Minibinder variants against a Rhodococcus flavin-nucleotide-binding protein

The binder covers a mostly helical surface of its target, a flavin-nucleotide-binding protein from Rhodococcus. This surface includes a hydrophobic patch bordered by an arginine, an exposed proline, and a stretch of lysine, leucine and alanine. The 86-residue starting minibinder meets it mainly with its second and third helices.

Target sequence: MTDRGGTASIGAMSDRTRLTRKPERGTDDPAVLHRLLDEARIAHVGFVREGSPVVLPMAMGRDGDRLLLHGSTGAGMFLAARSGIEVSVAVTHLDGLVFARSAFDHSMNYRSAVLFGVATPVAPGEKEHALKVVTEHLIPGRWDEVRSPTPKELAATTVLEVPLTEVSVKVRAAGPGEDAGDGEDHSVWAGVVPLRTVADDPIPSPITGSSTALPRSVRAFL

Starting binder sequence: MDYNYDNADEIVAKMDEEDLVDLLVLEYVTLLELEKLRKERAEKGDSPERDRRIRELEALAAYLSALIIRYFARMVREGIELKYII

Structure prediction before any mutation:
Amino acid sequence: MTDRGGTASIGAMSDRTRLTRKPERGTDDPAVLHRLLDEARIAHVGFVREGSPVVLPMAMGRDGDRLLLHGSTGAGMFLAARSGIEVSVAVTHLDGLVFARSAFDHSMNYRSAVLFGVATPVAPGEKEHALKVVTEHLIPGRWDEVRSPTPKELAATTVLEVPLTEVSVKVRAAGPGEDAGDGEDHSVWAGVVPLRTVADDPIPSPITGSSTALPRSVRAFL
Amino acid sequence: MDYNYDNADEIVAKMDEEDLVDLLVLEYVTLLELEKLRKERAEKGDSPERDRRIRELEALAAYLSALIIRYFARMVREGIELKYII
Repeated sequence: MTDRGGTASIGAMSDRTRLTRKPERGTDDPAVLHRLLDEARIAHVGFVREGSPVVLPMAMGRDGDRLLLHGSTGAGMFLAARSGIEVSVAVTHLDGLVFARSAFDHSMNYRSAVLFGVATPVAPGEKEHALKVVTEHLIPGRWDEVRSPTPKELAATTVLEVPLTEVSVKVRAAGPGEDAGDGEDHSVWAGVVPLRTVADDPIPSPITGSSTALPRSVRAFL
Repeated sequence: MDYNYDNADEIVAKMDEEDLVDLLVLEYVTLLELEKLRKERAEKGDSPERDRRIRELEALAAYLSALIIRYFARMVREGIELKYII
């Protein structure tokens, strides 16, 4: 089978970012990538540890043309990352379920990015900024409502960065596909069920004072 | 300053998590000072005093990193989990 991408230029796109199935869903628009990342809160980070594939969820934040990653992943991941570790990172939004008239044509609407690169710790002088970016990405407005990290907390914190230079973005936002014969049975419902994530009523910690008002960062989710 | 790497595994075997945090703090402040001195060198040029200080801090940072890496490797072998967010 010949190369599906035709004359994909060496240096224009790496082989591992090339879309091979349904390439019409791909996009190179940086604004689409940035919005996709800015709207997500969890990145799934894949790497090789002692010959085995590992995938772990991490908190994330976009800082310009880099993705910041932070999370409790254990000593093994951070040991490997101190000298740089090759990763693939997947970020996915499930936007809807696509109901078709045949089992084969069922699908999902989604926005997904896969990026590849080397994850390295951010520079020491950037660490507080990087942690703020990840914190604000997760909970906008929260950083200024709580105390700042101490030097000891910063020293014990690792934030990883991955450049947004090798990225593949794929989007589906469409109704069901149909074969010619499917359209003759109008009694089978087909269409899209949109999905979205919503916040429910906040549940205060037991140590929150009973008269403490909801802070702006919580109200922004309501 | 010359650091003795020959006894690093012995040092790490005796450490606890408070010792790890102390090393992380010392490494962090060492690296921050290195960043400052390297920026000054880029802006103001070479100075024998600054170059010596940079070399001293580079040697310290390398040694601290060696101990920290060995401790993380020990944590993996022994199944020890960190109490701190890293």

All structures and mutation effects described here are computed predictions, not measurements. Each step mutates the baseline, meaning the best design so far, and is compared with it.

Step 1. The predicted outcome of E27Q+I69V for engagement of the target is a large loss. In the baseline, binder Glu27 on helix 2 forms a salt bridge with target Arg82, and binder Ile69 on helix 3 rests against target Leu79. The variant cannot be placed reliably, so its contacts are unknown. Removing the charge is a plausible cause, but the two mutations are not separated here. Neither is kept.

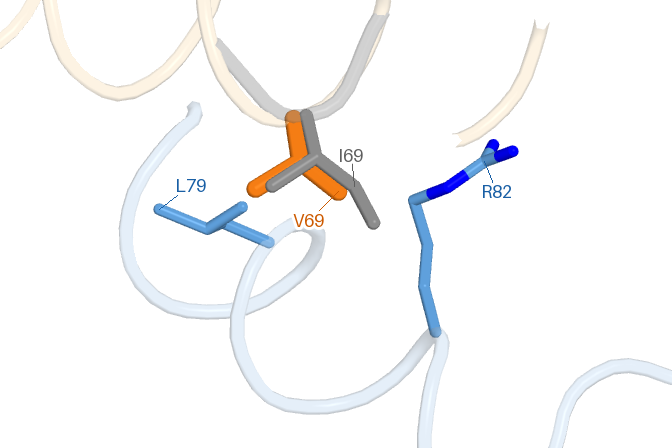
I69V near target Leu79 and Arg82, with the variant laid onto the earlier design's pose, the old side chain in gray, the new one in orange and target residues in blue. Dashes in these pictures mark polar contacts in a single prediction; only those that persist from model to model count as bonds in the text.

Step 2. S65W is annotated as affinity-reducing in the prediction. Binder Ser65 on helix 3 only grazes target Arg82, whereas tryptophan lies against target Phe78, Leu79 and Arg82. Meanwhile binder Phe72 loses its packing with Arg82, as does binder Glu35 with target Pro124. The large ring may gain its contacts by unsettling others, and Ser65 stays.

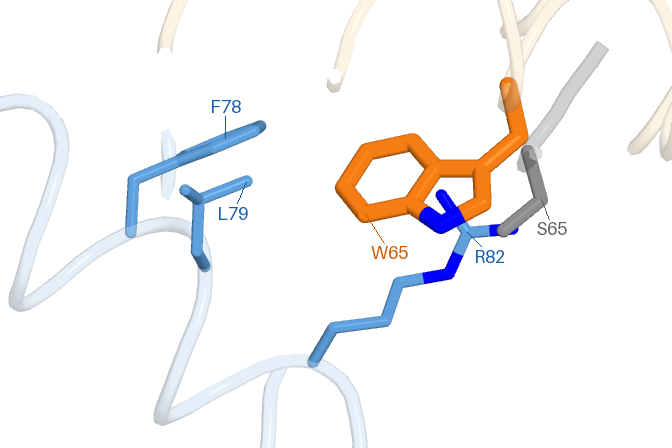
S65W with target Phe78, Leu79 and Arg82.

Step 3. Our model estimates that I69D+I85V boosts binding. Binder Asp69 keeps the contact with target Leu79 and adds a salt bridge to target Arg82. In the binder's terminal loop, Ile85 only brushes target Ala156, while Val85 sits against target Phe78. Binder Ile68 also gains contact with Arg82, and binder Leu82 with target Ala75. Either the charge pairing or the loop's hydrophobic packing could be responsible. Both mutations enter the baseline.

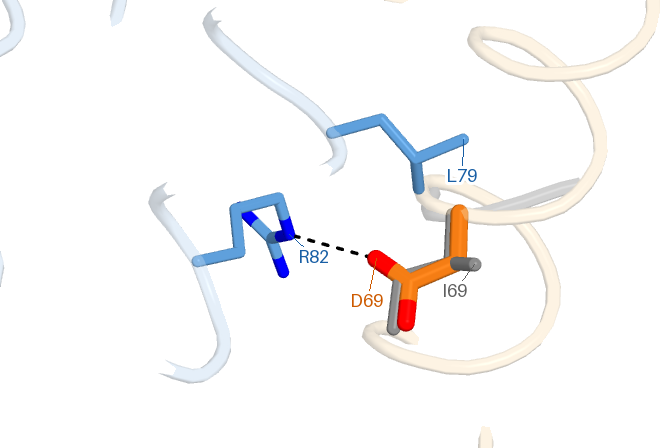
I69D with target Leu79 and Arg82.

Step 4. Carrying E27S, the modelled complex appears less stable than the baseline. Binder Glu27 pairs with target Arg82, but the short, neutral serine makes no consistent target contact. Binder Val85 also comes away from target Phe78. This suggests that binder Asp69 cannot stand in for the acid on helix 2, and Glu27 stays.

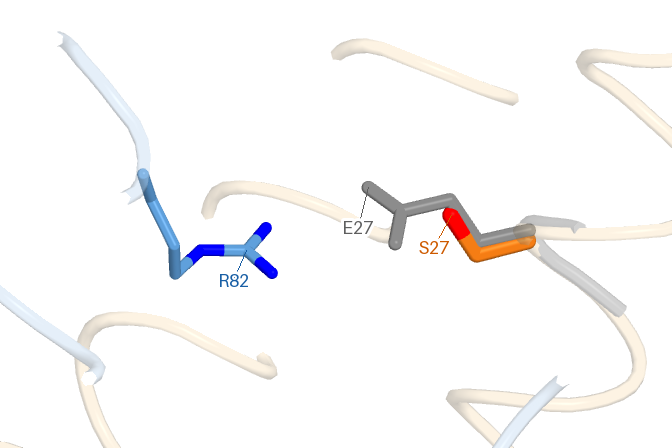
E27S with target Arg82.

Step 5. The change modelled here is L24W+D69Q, and it appears to impair binding severely. Binder Leu24 on helix 2 lies at the edge of contact with target Arg82, Ala155 and Ala156. Tryptophan presses against both alanines and hydrogen-bonds to the Ala155 backbone. Binder Gln69 still meets target Leu79 but lacks the salt bridge to Arg82. In the binder's loop, Val85 gains target Ser72, Leu82 loses target Ala75, and Ile86 trades a backbone hydrogen bond with target Ala156 for one with target His70. Added bulk and lost charge may both contribute, and neither mutation is kept.

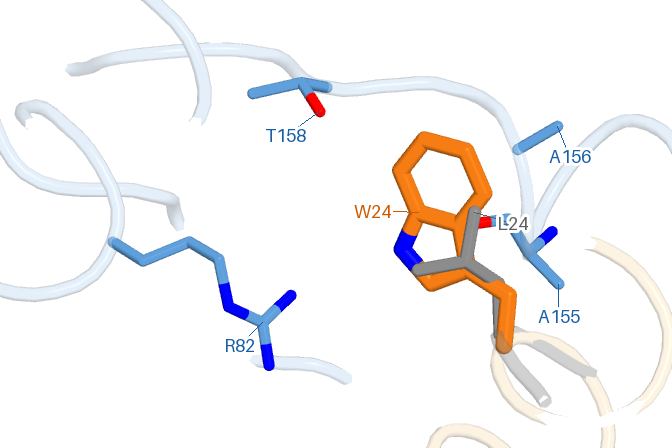
L24W with target Arg82, Ala155, Ala156 and Thr158.

Step 6. For the L24F variant, binding is predicted to deteriorate sharply. Phenylalanine sits more firmly against target Ala155 than leucine does, but binder Tyr28 loses a hydrogen bond to the backbone of target Pro124. As in step 5, binder Leu82 loses target Ala75, and binder Ile86 loses its backbone bond to target Ala156. A rigid ring here may push other parts of the binder out of position. Leu24 stays.

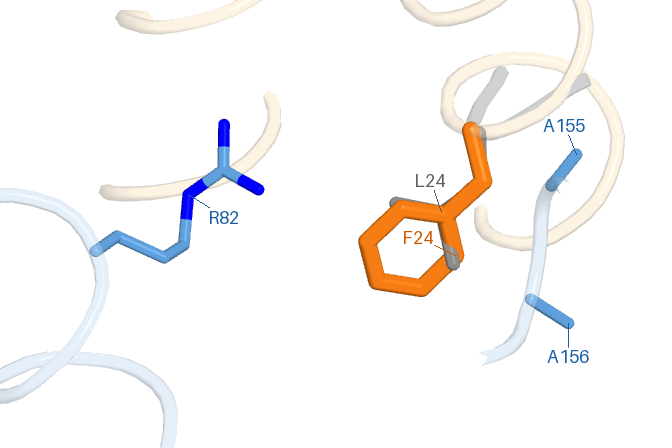
L24F with target Arg82, Ala155 and Ala156.

Step 7. The computed outcome of M75A for engagement of the target is an improvement. Binder Met75 on helix 3 leans on the target's Ala75, which happens to share its number, and the new alanine hardly reaches it. No contact is gained, so the contacts do not explain the result, although removing a long, flexible side chain might ease crowding. M75A joins the baseline.

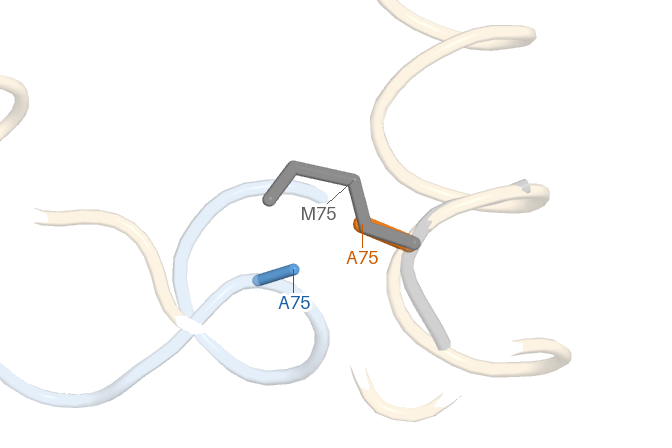
Binder mutation M75A with target Ala75.

Step 8. The predicted annotation for E27R+L82A is strongly affinity-reducing. Binder Arg27 puts a positive charge beside target Arg82 in place of the salt bridge. Shortening binder Leu82 gives up hydrophobic contact with target Ala75 and Phe78, leaving a faint touch on target Thr73. Binder Ile68 and Phe72 also lose Arg82, and binder Glu35 loses its packing with target Pro124. Repulsion and a looser loop are both plausible causes. Neither mutation is kept.

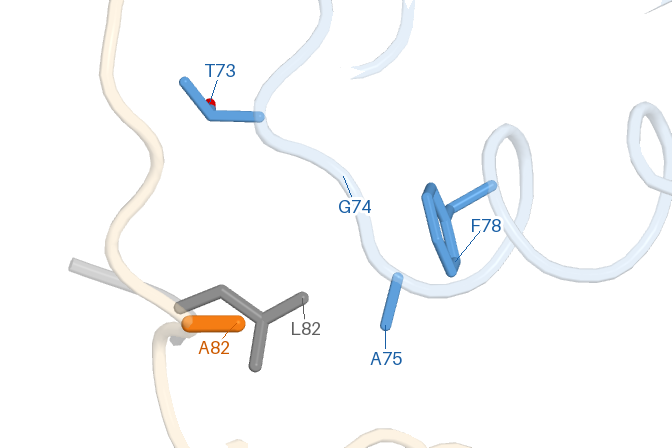
L82A with target Thr73, Gly74, Ala75 and Phe78.

Step 9. Our model estimates that E27L diminishes binding. Leucine only skims target Arg82, which gains packing with binder Asp69 and loses it with binder Ile68. Leucine is close to glutamate in size, so this result and the serine of step 4 together point to the negative charge as the useful feature. The baseline is unchanged.

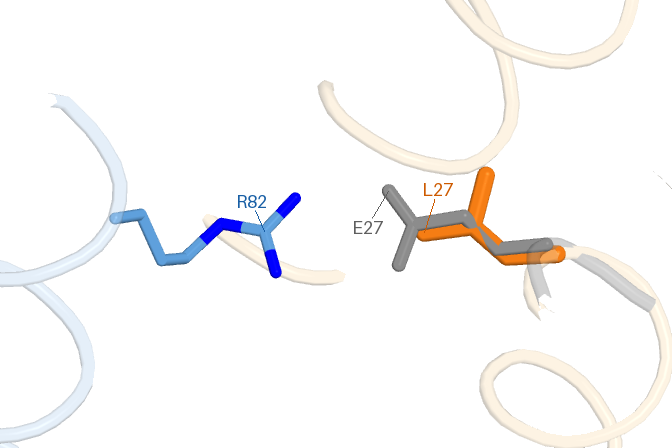
E27L with target Arg82.

Step 10. With I68Y+D69S, the computed complex appears far less stable than the baseline. On binder helix 3, Tyr68 lies against target Arg82 as isoleucine does. Ser69 beside it loses the salt bridge and scarcely reaches target Leu79 or Arg82, and binder Phe72 also loses Arg82. The missing acid is a likely contributor, but a cost from the larger tyrosine cannot be excluded. Both mutations are dropped.

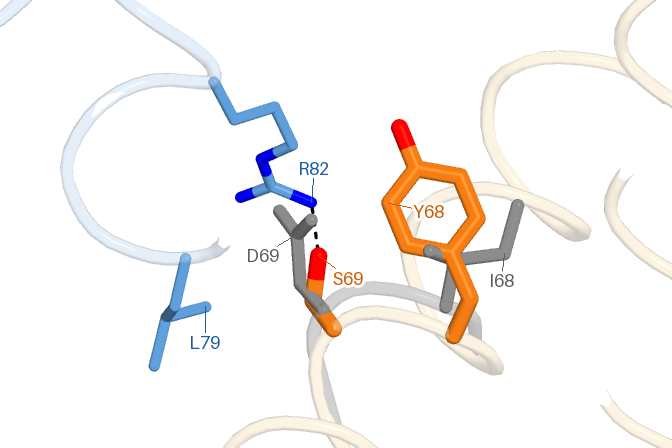
I68Y+D69S with target Leu79 and Arg82.

Step 11. The mutation modelled here is E35Y, and it appears to impair binding. Binder Glu35 on helix 2 rests against target Pro124 and hydrogen-bonds to the backbone of target Gly125, while tyrosine finds no lasting contact. A carboxylate is a good partner for an exposed backbone amide, and the ring probably cannot reproduce that geometry. Glu35 stays.

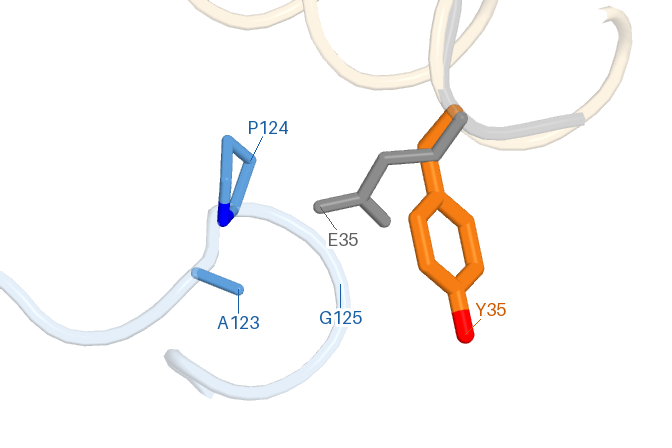
E35Y with target Ala123, Pro124 and Gly125.

Step 12. For the I86S variant, predicted binding persists about unchanged. Ile86, the binder's last residue, lies against target His70 and Thr157, and its backbone hydrogen-bonds to His70 and to the backbone of target Ala156. Serine gives up the packing, still bonds to His70 and Ala156, and adds a backbone-to-backbone bond with target Thr158. The gain and loss may cancel, and the mutation is not carried forward.

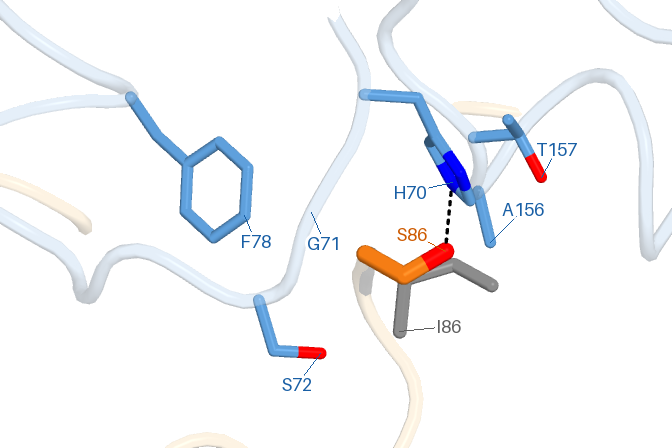
I86S with target His70, Gly71, Ser72, Phe78, Ala156 and Thr157.

Step 13. The expected outcome of I86Q for engagement of the target is an improvement. Binder Gln86 loses isoleucine's contact with target Thr157 and its hydrogen bond to target His70. It still lies against His70, however, and its backbone pairs with those of target Ala156 and Thr158. Serine also makes the Thr158 bond, so the advantage may come from combining that bond with a side chain long enough to cover His70. I86Q joins the baseline.

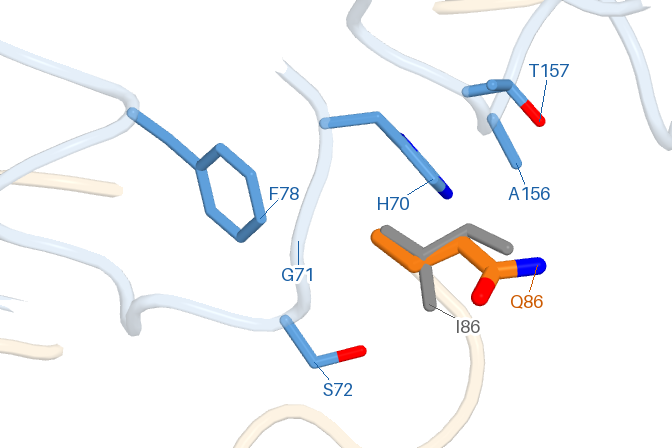
I86Q with target His70, Gly71, Ser72, Phe78, Ala156 and Thr157.

Step 14. On its own, L24W is annotated as strongly affinity-reducing in the prediction. Tryptophan exchanges leucine's marginal contacts with target Arg82, Ala155 and Ala156 for closer packing against Ala156, which does not itself explain the drop. Binder Asp69 is present this time, so tryptophan alone is enough for a large predicted loss. Together with step 6, this suggests too little room for an aromatic ring. Leu24 stays.

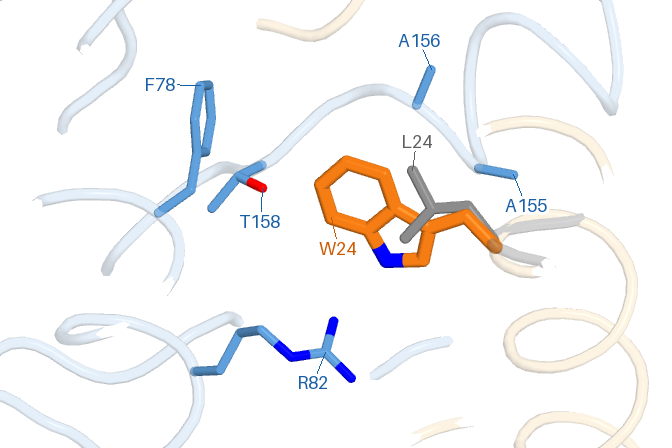
L24W with target Phe78, Arg82, Ala155, Ala156 and Thr158.

Step 15. Our model estimates that V21I leaves binding essentially unchanged. At this position on binder helix 2, valine and isoleucine both rest against target Lys152. Either branched side chain probably suits the lysine's hydrocarbon stem, with little to gain from an extra carbon. The baseline keeps Val21.

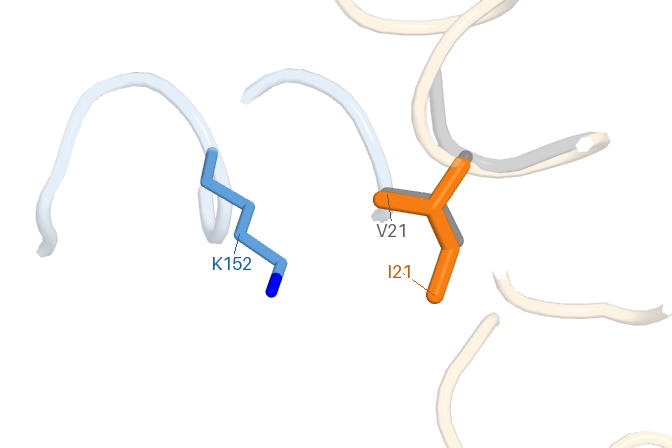
V21I with target Lys152.

Step 16. Carrying F72L+V85L, the modelled complex appears less stable than the baseline. Binder Phe72 on helix 3 spans target Ala75, Phe78, Leu79 and Arg82, and leucine reaches all but Arg82. Binder Leu85 meets Phe78 as valine does, but binder Leu82 loses Phe78, and binder Tyr84 loses target Lys152 and Ala156. The cost could come from the missing ring, a displaced loop or both. Neither mutation is kept.

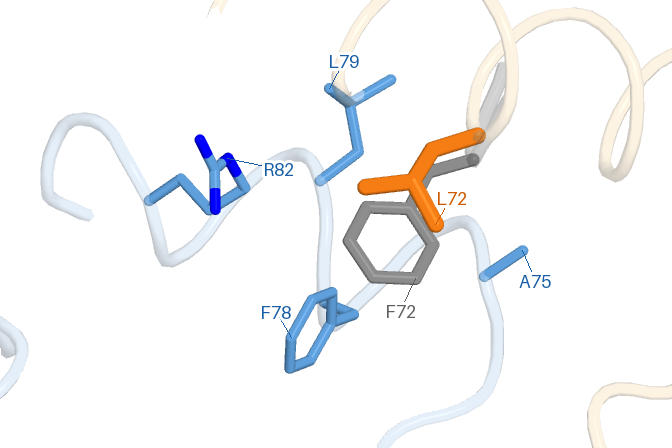
F72L with target Ala75, Phe78, Leu79 and Arg82.

Step 17. The mutation modelled here is L31E, and it appears to leave binding about the same. On binder helix 2, Glu31 lies against target Pro124 just as Leu31 does. Glutamate's methylene groups may supply enough nonpolar surface for this contact. The baseline keeps Leu31.

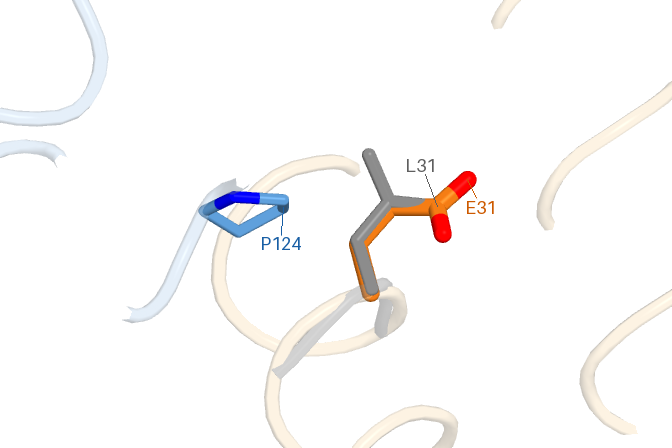
L31E with target Pro124.

The best design overall is the variant from step 13, which carries I69D+M75A+I85V+I86Q. It ranks far above the start in predicted binding, and its interface is modelled with confidence.

Final binder sequence: MDYNYDNADEIVAKMDEEDLVDLLVLEYVTLLELEKLRKERAEKGDSPERDRRIRELEALAAYLSALIDRYFARAVREGIELKYVQ

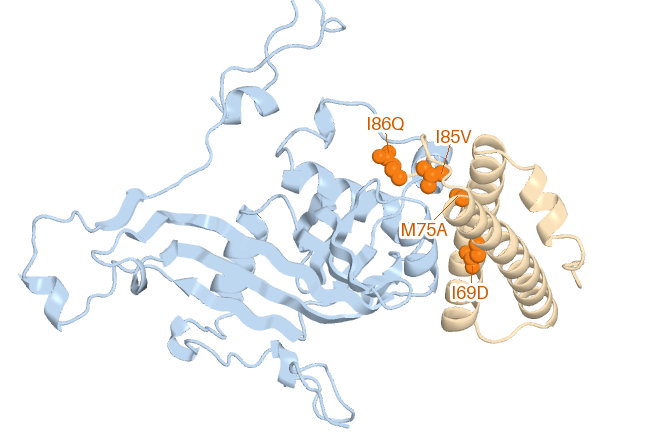
The whole final complex, with the target in pale blue, the binder in pale orange and the side chains that differ from the start as orange spheres.

The predictions favor a binder that offers target Arg82 acidic side chains at positions 27 and 69. Single mutations support binder Glu27, while the evidence for Asp69 comes only from paired ones. Around these salt bridges, binder Ser65 hydrogen-bonds to the arginine, and Ile68 and Phe72 lie against it. The hydrophobic patch of target Ala75, Phe78 and Leu79 is covered by nonpolar binder residues Phe72, Val76, Leu82 and Val85, with alanine preferred to methionine at binder position 75.

Near target Pro124, the favored design keeps binder Tyr28 and Glu35, which combine packing with hydrogen bonds to the target backbone. Binder position 31 accepts leucine or glutamate, and position 21 accepts valine or isoleucine. At the binder's end, the predictions prefer Gln86, which covers target His70 while its backbone pairs with target Ala156 and Thr158. They disfavor a neutral or positive residue at binder position 27, and the aromatic replacements tried at 24, 35 and 65, even where a ring adds contacts of its own.